# Minibinder mutations against an L,D-transpeptidase

The surface this minibinder covers is a patch of strands and adjoining loops on an L,D-transpeptidase from Amycolatopsis, where hydrophobic, polar and charged side chains lie close together. Every structure and outcome described here is computed, and none comes from an experiment.

Target sequence: TPTTSKAAPTTTKPKPKPKPAPPANPGVPCAAAAAASGTAACVDISAHQAWLLQGGKVVYGPVKMLPGRKSNPTPTGTFHVLSKEKMHLSKEFDNAEMPNSVFFYPGDAFHTGSLSVYSHGCIHLSAAASLKFFNTLHVGDVVQVVP

Starting binder, 94 residues: QGLLEFVAARVFGLSPEDIREFKRALAKLSREELEKLLEEAREIYEEAEREDKEAFRKSGAGEISALEQHLAQRRANNFYVAVKQIEKALKALQ

The two are predicted to dock like this:
């Protein structure tokens, strides 16, 4: 059955009632990120979408993302922000610039990058989205990546 | 010299300002000083790269944390950047 239609303005029955409480999980595919008490990120690899949450509520997104190519896939699972670098220069790619890097797995970060060319595992975001992720996430925050 | 300690202290990465400061300091050095610094930086980088590869293996075996593996990666990356900046400074003198 479709999962989207029970939200706020959809009314259905002849017994008018107060609107139902919002779902405990507000529709992001990231149960661990939604359960985190502070700021968190959710990434849906197959949908090419990412979100920021605060206290289990979506505060930003969905935004487009592009993950690693098949030969160098973005890891899936539940991770935590390891470090942030405003401008990371990648050794692996001869000092290639990775603006607004937020590392959540060794070697993999959110950063500004192409939304048309798959990465080698990092999560590419637009300049605006990567800046928002950089400014919102803190070291230790949950990052959940689902296939 | 204190420049390599400067790099080592930036355990989470070199900011653009750190790189600018490093470059400014390199510009004050003689060719002989840069050559000595480069040799030292390369030795540190090679060791950091070996430690990074070992940290990758250890993390896969569950012997160290993801953060420990990440810090080893950052150290190797930082010294790679430092080596490249020193090489550029030497080339500019030739």
């Amino acid at each position: 059955t479709p999962t989207t239609s029970k939200a706020a303005p959809t009314t259905t029955k002849p017994k008018p009632k107060p609107k139902p409480a919002p779902p405990a999980n507000p529709g992001v595919p990231c149960a661990a990120a939604a359960a985190a008490s502070g700021t968190a990120a959710c990434v849906d690899i197959s949908a090419h979408q990412a979100w920021l949450l605060q206290g289990g509520k979506v505060v930003y997104g969905p935004v487009k993302m592009l993950p690693g190519r098949k030969s160098n896939p973005t890891p899936t699972g539940t991770f935590h922000v390891l470090s942030k670098e405003k401008m990371h220069l990648s050794k692996e790619f001869d000092n290639a610039e990775m603006p607004n890097s937020v590392f959540f797995y060794p070697g993999d970060a959110f950063h500004t990058g192409s939304l048309s060319v798959y990465s080698h595992g990092c999560i590419h975001l637009s300049a605006a989205a990567s800046l928002k992720f950089f400014n919102t996430l803190h070291v230790g925050d949950v990052v959940q990546v689902v296939p | 010299q204190g420049l390599l300690e400067f790099v080592a202290a930036r355990v989470f990465g070199l900011s653009p300002e750190d790189i600018r400061e490093f470059k400014r300091a390199l510009a004050k050095l003689s060719r002989e000083e840069l050559e000595k610094l480069l040799e030292e930086a390369r030795e540190i980088y090679e060791e950091a790269e070996r430690e990074d590869k070992e940290a990758f293996r250890k993390s896969g075996a569950g012997e160290i944390s993801a953060l420990e593996q990440h810090l080893a990666q950052r150290r190797a990356n930082n010294f790679y950047v430092a080596v490249k900046q020193i090489e550029k400074a030497l080339k500019a003198l030739q």

Each mutant is made from the current lead, meaning the best design so far, and compared with it. The starting design is the first lead, although the model cannot place it reliably on the target.

## A76K

What happens when binder Ala76, in helix 4, becomes lysine?

A76K ranks lower than the starting design. A methyl group gives way to a long, positively charged side chain, but neither design has a dependable pose, so contacts cannot explain the drop.

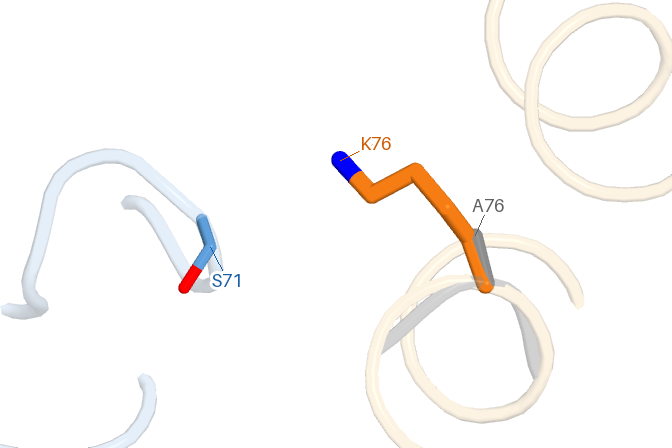
A76K near target Ser71, with the old binder overlaid on the new pose, the old side chain in gray, the new one in orange and target residues in blue. Only one of the repeated predictions is pictured each time, with dashes for its possible hydrogen bonds; only those that persist from model to model count as bonds in the text.

## N77Q+V81N

How does the binder fare with glutamine for Asn77 and asparagine for Val81, both in helix 4?

N77Q+V81N underperforms the start in silico. One mutation lengthens an amide side chain, and the other makes a hydrophobic position polar. The placement stays uncertain, and their effects cannot be separated.

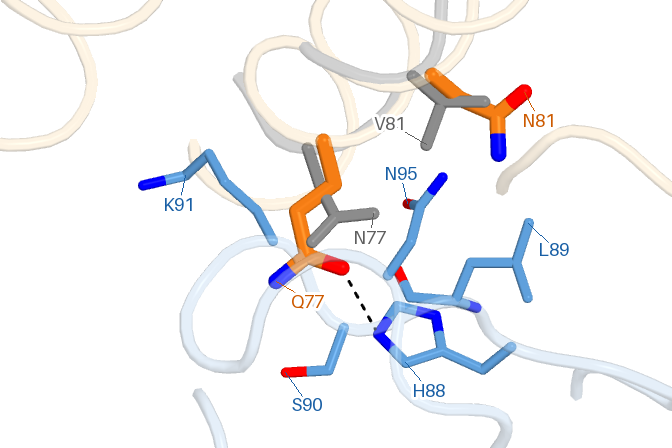
N77Q+V81N with target His88, Leu89, Ser90, Lys91 and Asn95.

## N77L

What if binder Asn77 alone changes, this time to leucine?

N77L scores below the start. Leucine is similar in size to asparagine but has no side-chain hydrogen-bonding groups. Without a trustworthy pose, it is unclear whether that is the cause.

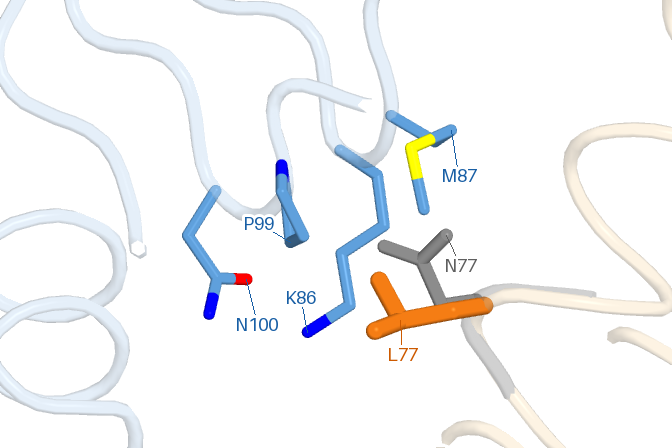
N77L with target Lys86, Met87, Pro99 and Asn100, the old binder overlaid on the new pose.

## G13A

What does alanine do in place of Gly13, in a binder loop?

G13A is less likely to bind than the start, by the model. Glycine allows backbone angles that other residues disfavor, so alanine may strain the loop, though there are no reliable contacts to consult.

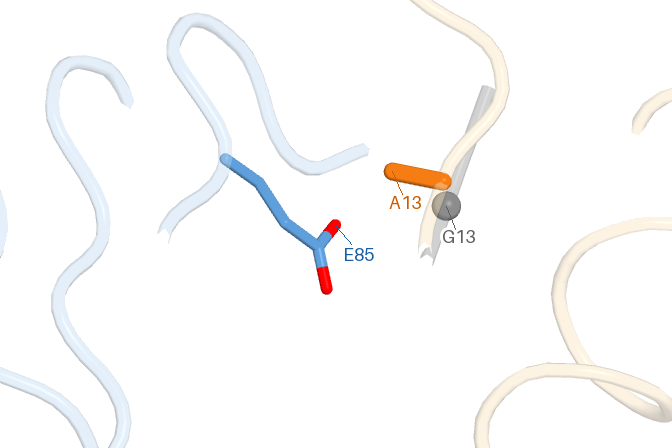
G13A with target Glu85.

## L67H

How does histidine compare with the binder's Leu67 in helix 4?

L67H ranks below the start. Histidine is more polar than leucine and generally less favorable in a helix, but the binder's position remains unresolved, and so does the reason.

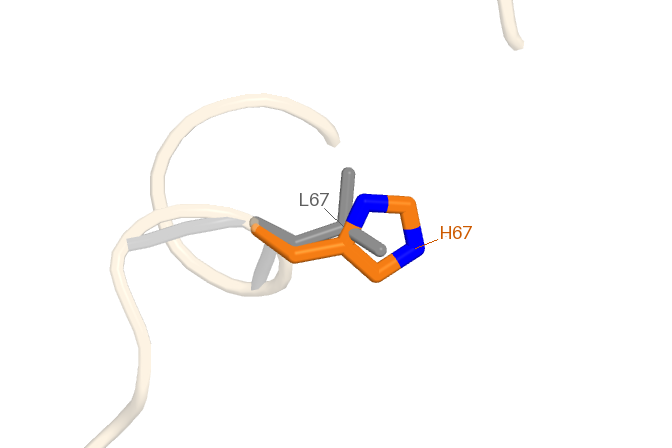
L67H, with the old binder overlaid on the new pose and no target residue near enough to draw.

## Y45D

What follows from replacing binder Tyr45, in helix 3, with aspartate?

Y45D is predicted to bind more weakly, so the starting design remains the current lead. A large aromatic side chain becomes a short acid, with no credible pose on either side to show the consequences.

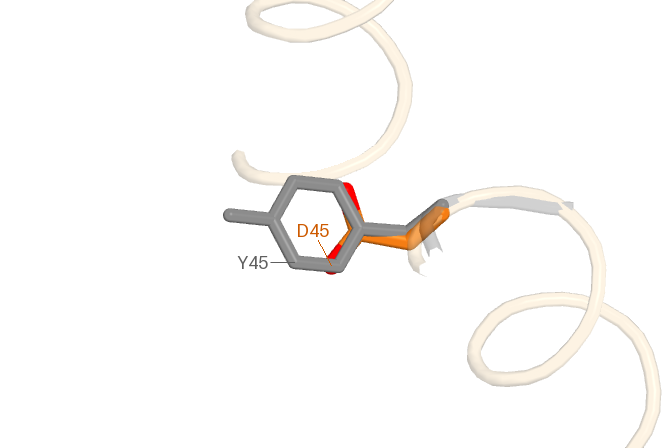
Y45D, with the old binder superimposed on the new pose and no target residue in drawing range.

## S59F

What is the effect of phenylalanine at the binder's Ser59, also in helix 3?

S59F outperforms the start in silico and becomes the current lead. The model now places the binder with confidence, with Phe59 lying against target Tyr105 and Pro106. Aromatic rings pair well with both tyrosine and proline, so phenylalanine probably supplies an anchor that the small, polar serine cannot.

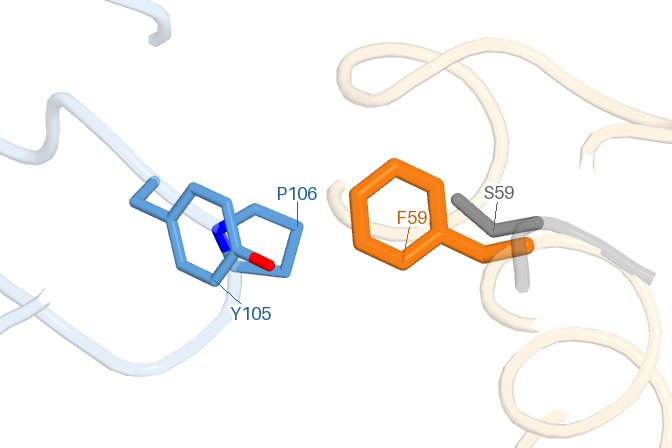
S59F with target Tyr105 and Pro106.

## P16W

With Phe59 carried forward, how does tryptophan do at binder Pro16 in helix 2?

P16W scores below the current lead. Pro16 rests against target Met87, whereas the mutant has no well-defined placement. The bulky indole may be too large for this part of the interface.

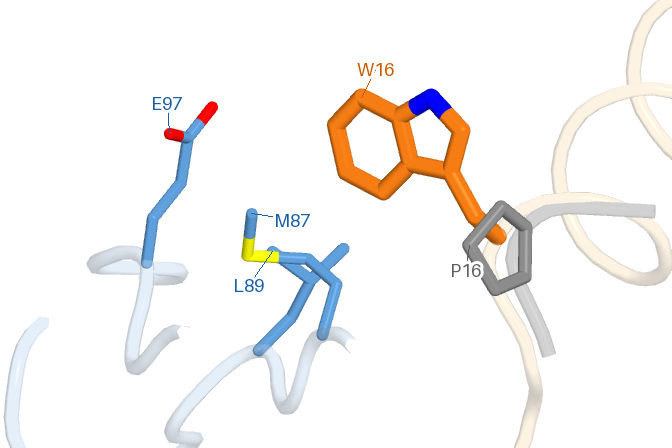
P16W with target Met87, Leu89 and Glu97.

## A66R+R74P

What happens when helix 4 takes arginine at Ala66 and proline at Arg74?

A66R+R74P ranks lower. In the current lead, binder Ala66 sits against target Pro106, while Arg74 forms a salt bridge with target Glu85 and leans on Phe103. The mutant loses that dependable pose. Arginine could crowd Pro106 and proline could kink the helix, but neither is tested alone.

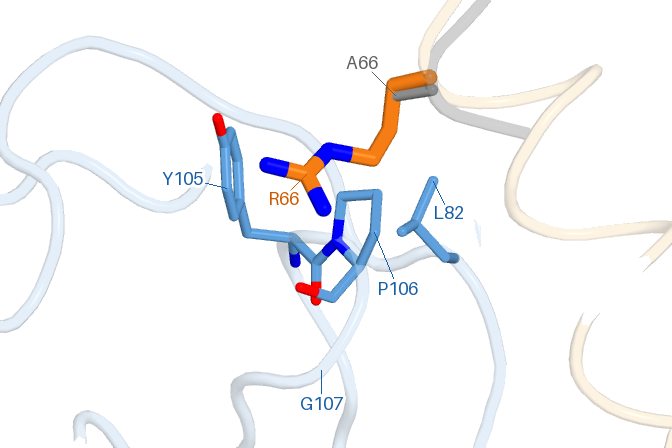
A66R with target Leu82, Tyr105, Pro106 and Gly107, the mutant overlaid on the earlier design's pose.

## G13K

How does the binder's loop respond to lysine at Gly13?

G13K ranks far below the current lead. Gly13 only grazes target Glu85, and although lysine could in principle pair with that acid, the model can no longer settle on a pose. Since alanine also ranks lower here, the loop probably needs glycine's flexibility or small size.

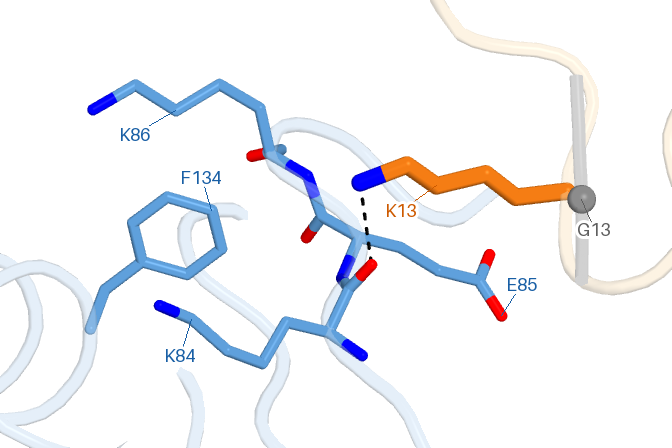
G13K with target Lys84, Glu85, Lys86 and Phe134.

## R74L+V81D

What comes of combining leucine at Arg74 with aspartate at Val81 in helix 4?

R74L+V81D is far less likely to bind, by the model. It removes both the arginine that meets target Glu85 and Phe103 and the valine that covers target Leu89, and the placement becomes unreliable. An acid would be a poor partner for Leu89, but this pair alone cannot show which mutation is responsible.

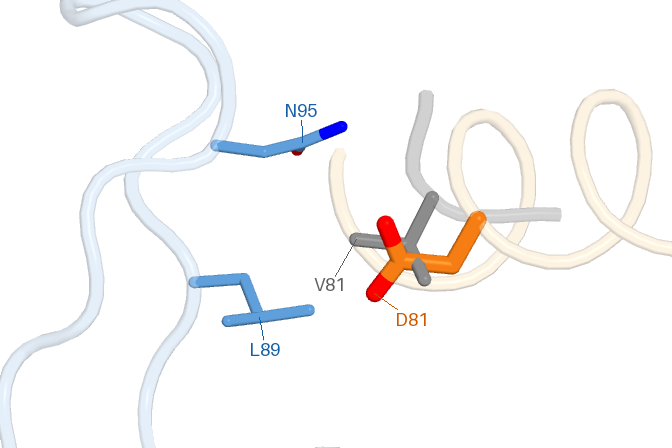
V81D with target Leu89 and Asn95.

## Q69A

What does trimming binder Gln69 to alanine, in helix 4, do?

Q69A scores far above the current lead and takes its place. Both side chains contact target Pro106, but with alanine present, binder Phe56 reaches that proline too, while binder Leu67 loses contact with target Leu82. The shorter side chain probably lets helices 3 and 4 fit more closely around Pro106.

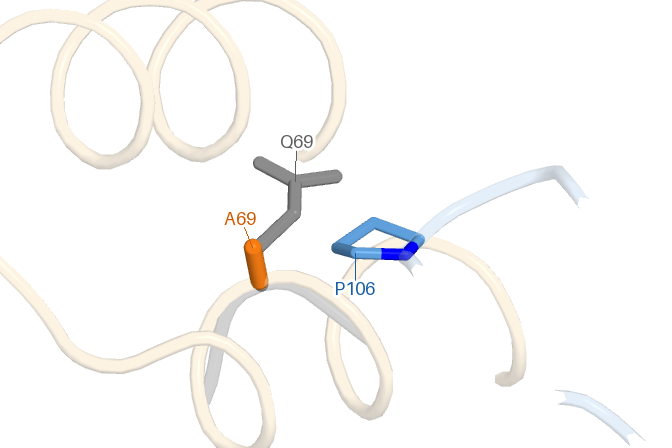
Q69A with target Pro106.

## P16Q+Q73F

On a binder carrying Phe59 and Ala69, how do glutamine at Pro16 in helix 2 and phenylalanine at Gln73 in helix 4 fare?

P16Q+Q73F is predicted to bind more tightly, and both mutations are carried forward. Gln16 keeps the contact that proline makes with target Met87. Position 73 trades a hydrogen bond to the backbone of target Gly107 for packing against His88, Phe103 and Gly107. A ring plausibly suits those aromatic neighbors, although the gain can be credited only to the pair.

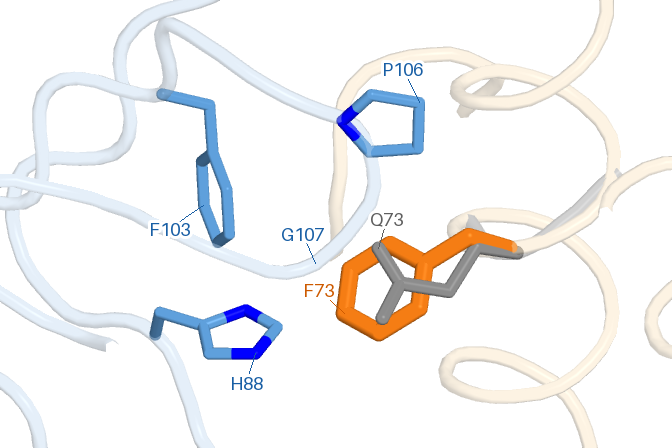
Q73F with target His88, Phe103, Pro106 and Gly107.

## N77D

What if binder Asn77, in helix 4, becomes the similarly shaped aspartate?

N77D underperforms the current lead in silico by a wide margin. Asn77 nestles against target His88 and Lys91 and hydrogen-bonds to the backbone of Leu89 and Lys91. Aspartate keeps only the Lys91 interactions. Nearby, binder Tyr80 loses its packing against target Asp94, as does binder Val81 against Leu89. Aspartate lacks the amide's hydrogen-bond donor, which probably costs it the Leu89 bond and loosens this stretch of helix.

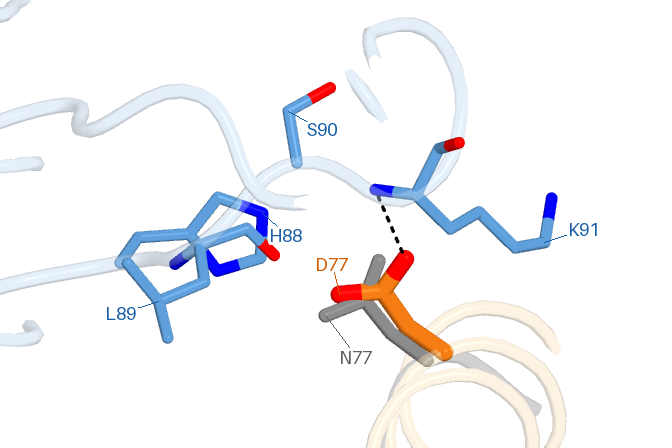
N77D with target His88, Leu89, Ser90 and Lys91.

## F12G+L14Y

What results from glycine at Phe12 and tyrosine at Leu14 in the binder's loop?

F12G+L14Y ranks about level with the current lead, which stays in place. Phe12 brushes target Leu82, Ser83, Lys84 and Glu85, and glycine keeps a light touch on the last two. Either residue at position 14 just skims target Glu85 and Met87. Such marginal contacts probably contribute little, though opposing effects could cancel.

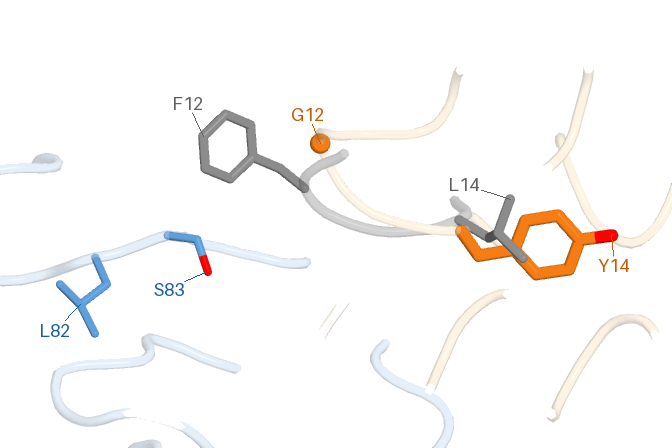
F12G+L14Y with target Leu82 and Ser83.

## R74L

How does leucine at binder Arg74, in helix 4, fare as a single mutation?

R74L ranks far higher and becomes the current lead. Arginine's salt bridge to target Glu85 and hydrogen bond to His88 disappear, and leucine makes only glancing contact with Ser83, Glu85 and His88. Meanwhile, binder His70 gains a hydrogen bond to the backbone of target Gly107.

Leucine's own contacts do not explain the gain. Removing a long, charged side chain may let the helix seat better, or spare the cost of stripping water from that charge. The result also points to V81D as the liability in R74L+V81D, although that pair is tested on an earlier lead.

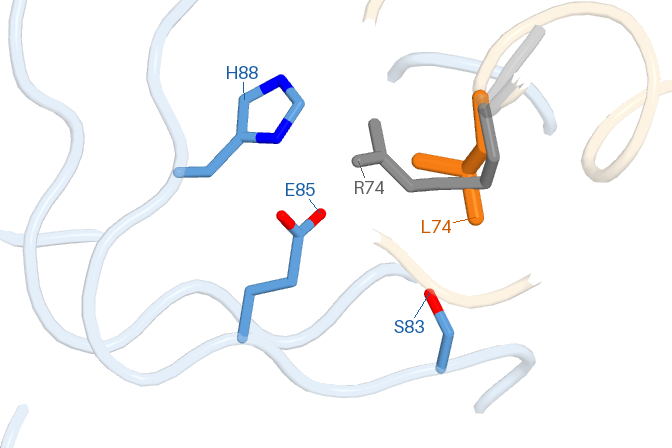
R74L with target Ser83, Glu85 and His88.

## A69E

With Leu74 retained, what does glutamate do at binder Ala69 in helix 4?

A69E scores below the current lead. Glutamate still meets target Pro106, but binder Phe56 comes away from Tyr105 and Pro106, and binder Ala66 from target Leu82. As with glutamine here, a longer polar side chain seems to hinder the surrounding packing.

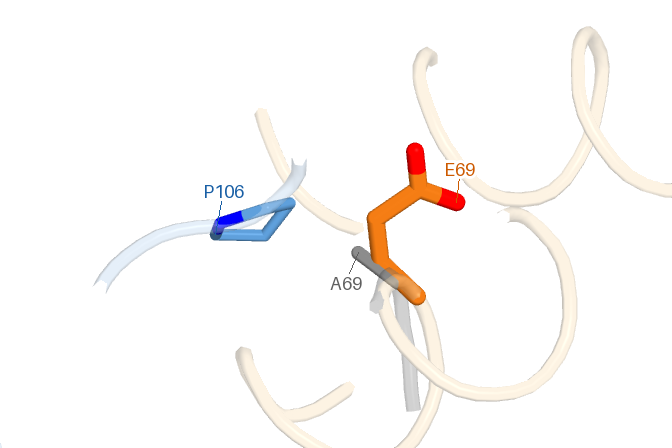
A69E with target Pro106.

## N77W

How does tryptophan compare with the binder's Asn77 in helix 4?

N77W is predicted to bind far more weakly and is not kept. Tryptophan lies against target Glu85 and His88 and hydrogen-bonds to His88 and the Leu89 backbone, but gives up asparagine's hold on Lys91. Binder Tyr80 also loses its hydrogen bond and packing with target Asp94, and binder Val81 leaves Leu89. The large ring apparently makes its own contacts at its neighbors' expense.

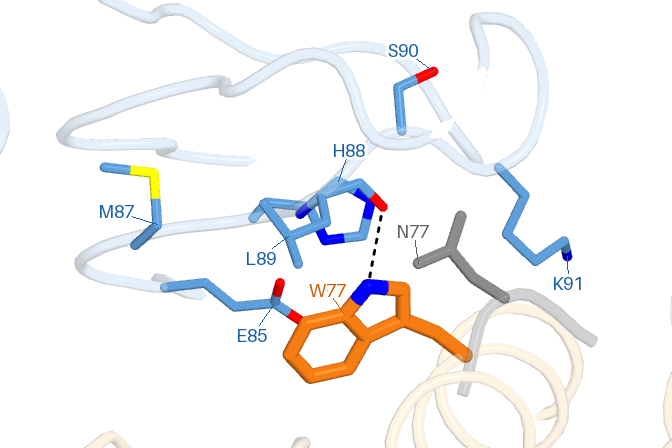
N77W with target Glu85, Met87, His88, Leu89, Ser90 and Lys91.

## P16Q+S59F+Q69A+Q73F+R74L

The best design overall carries these five mutations, ranks far above the start and has a confidently predicted interface.

Final sequence: QGLLEFVAARVFGLSQEDIREFKRALAKLSREELEKLLEEAREIYEEAEREDKEAFRKFGAGEISALEAHLAFLRANNFYVAVKQIEKALKALQ

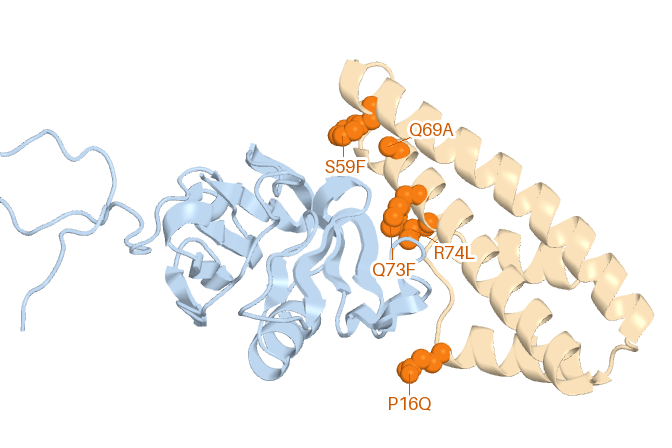
The whole final complex, with the target in pale blue, the binder in pale orange and side chains that differ from the start as orange spheres.

## What this target wants from a binder

The predictions favor a close, nonpolar fit around target Tyr105 and Pro106. Binder Phe56 and Phe59 supply aromatic rings from helix 3, while the small Ala66 and Ala69 meet the proline from helix 4.

Along helix 4, His70 contacts target Leu82, Phe103 and Pro106 and hydrogen-bonds to Ser83 and the Gly107 backbone. Binder Phe73 sets a ring against target His88 and Phe103. At position 74, leucine is favored over arginine despite the lost salt bridge.

Farther along, the model prefers Asn77, whose compact amide bonds to the target backbone at Leu89 and Lys91. Binder Val81 gives Leu89 a hydrophobic partner, and Tyr80 lies across target Lys91, Asp94 and Asn95. Lys91 also receives packing from binder Tyr45 and a salt bridge from binder Glu49, while binder Gln16 covers target Met87.

The predictions argue against replacing binder Gly13 or Asn77, long polar side chains at position 69, tryptophan at 16 and, less directly, an acid at 81. A76K, L67H, Y45D and A66R+R74P are also disfavored, for reasons their uncertain poses leave open.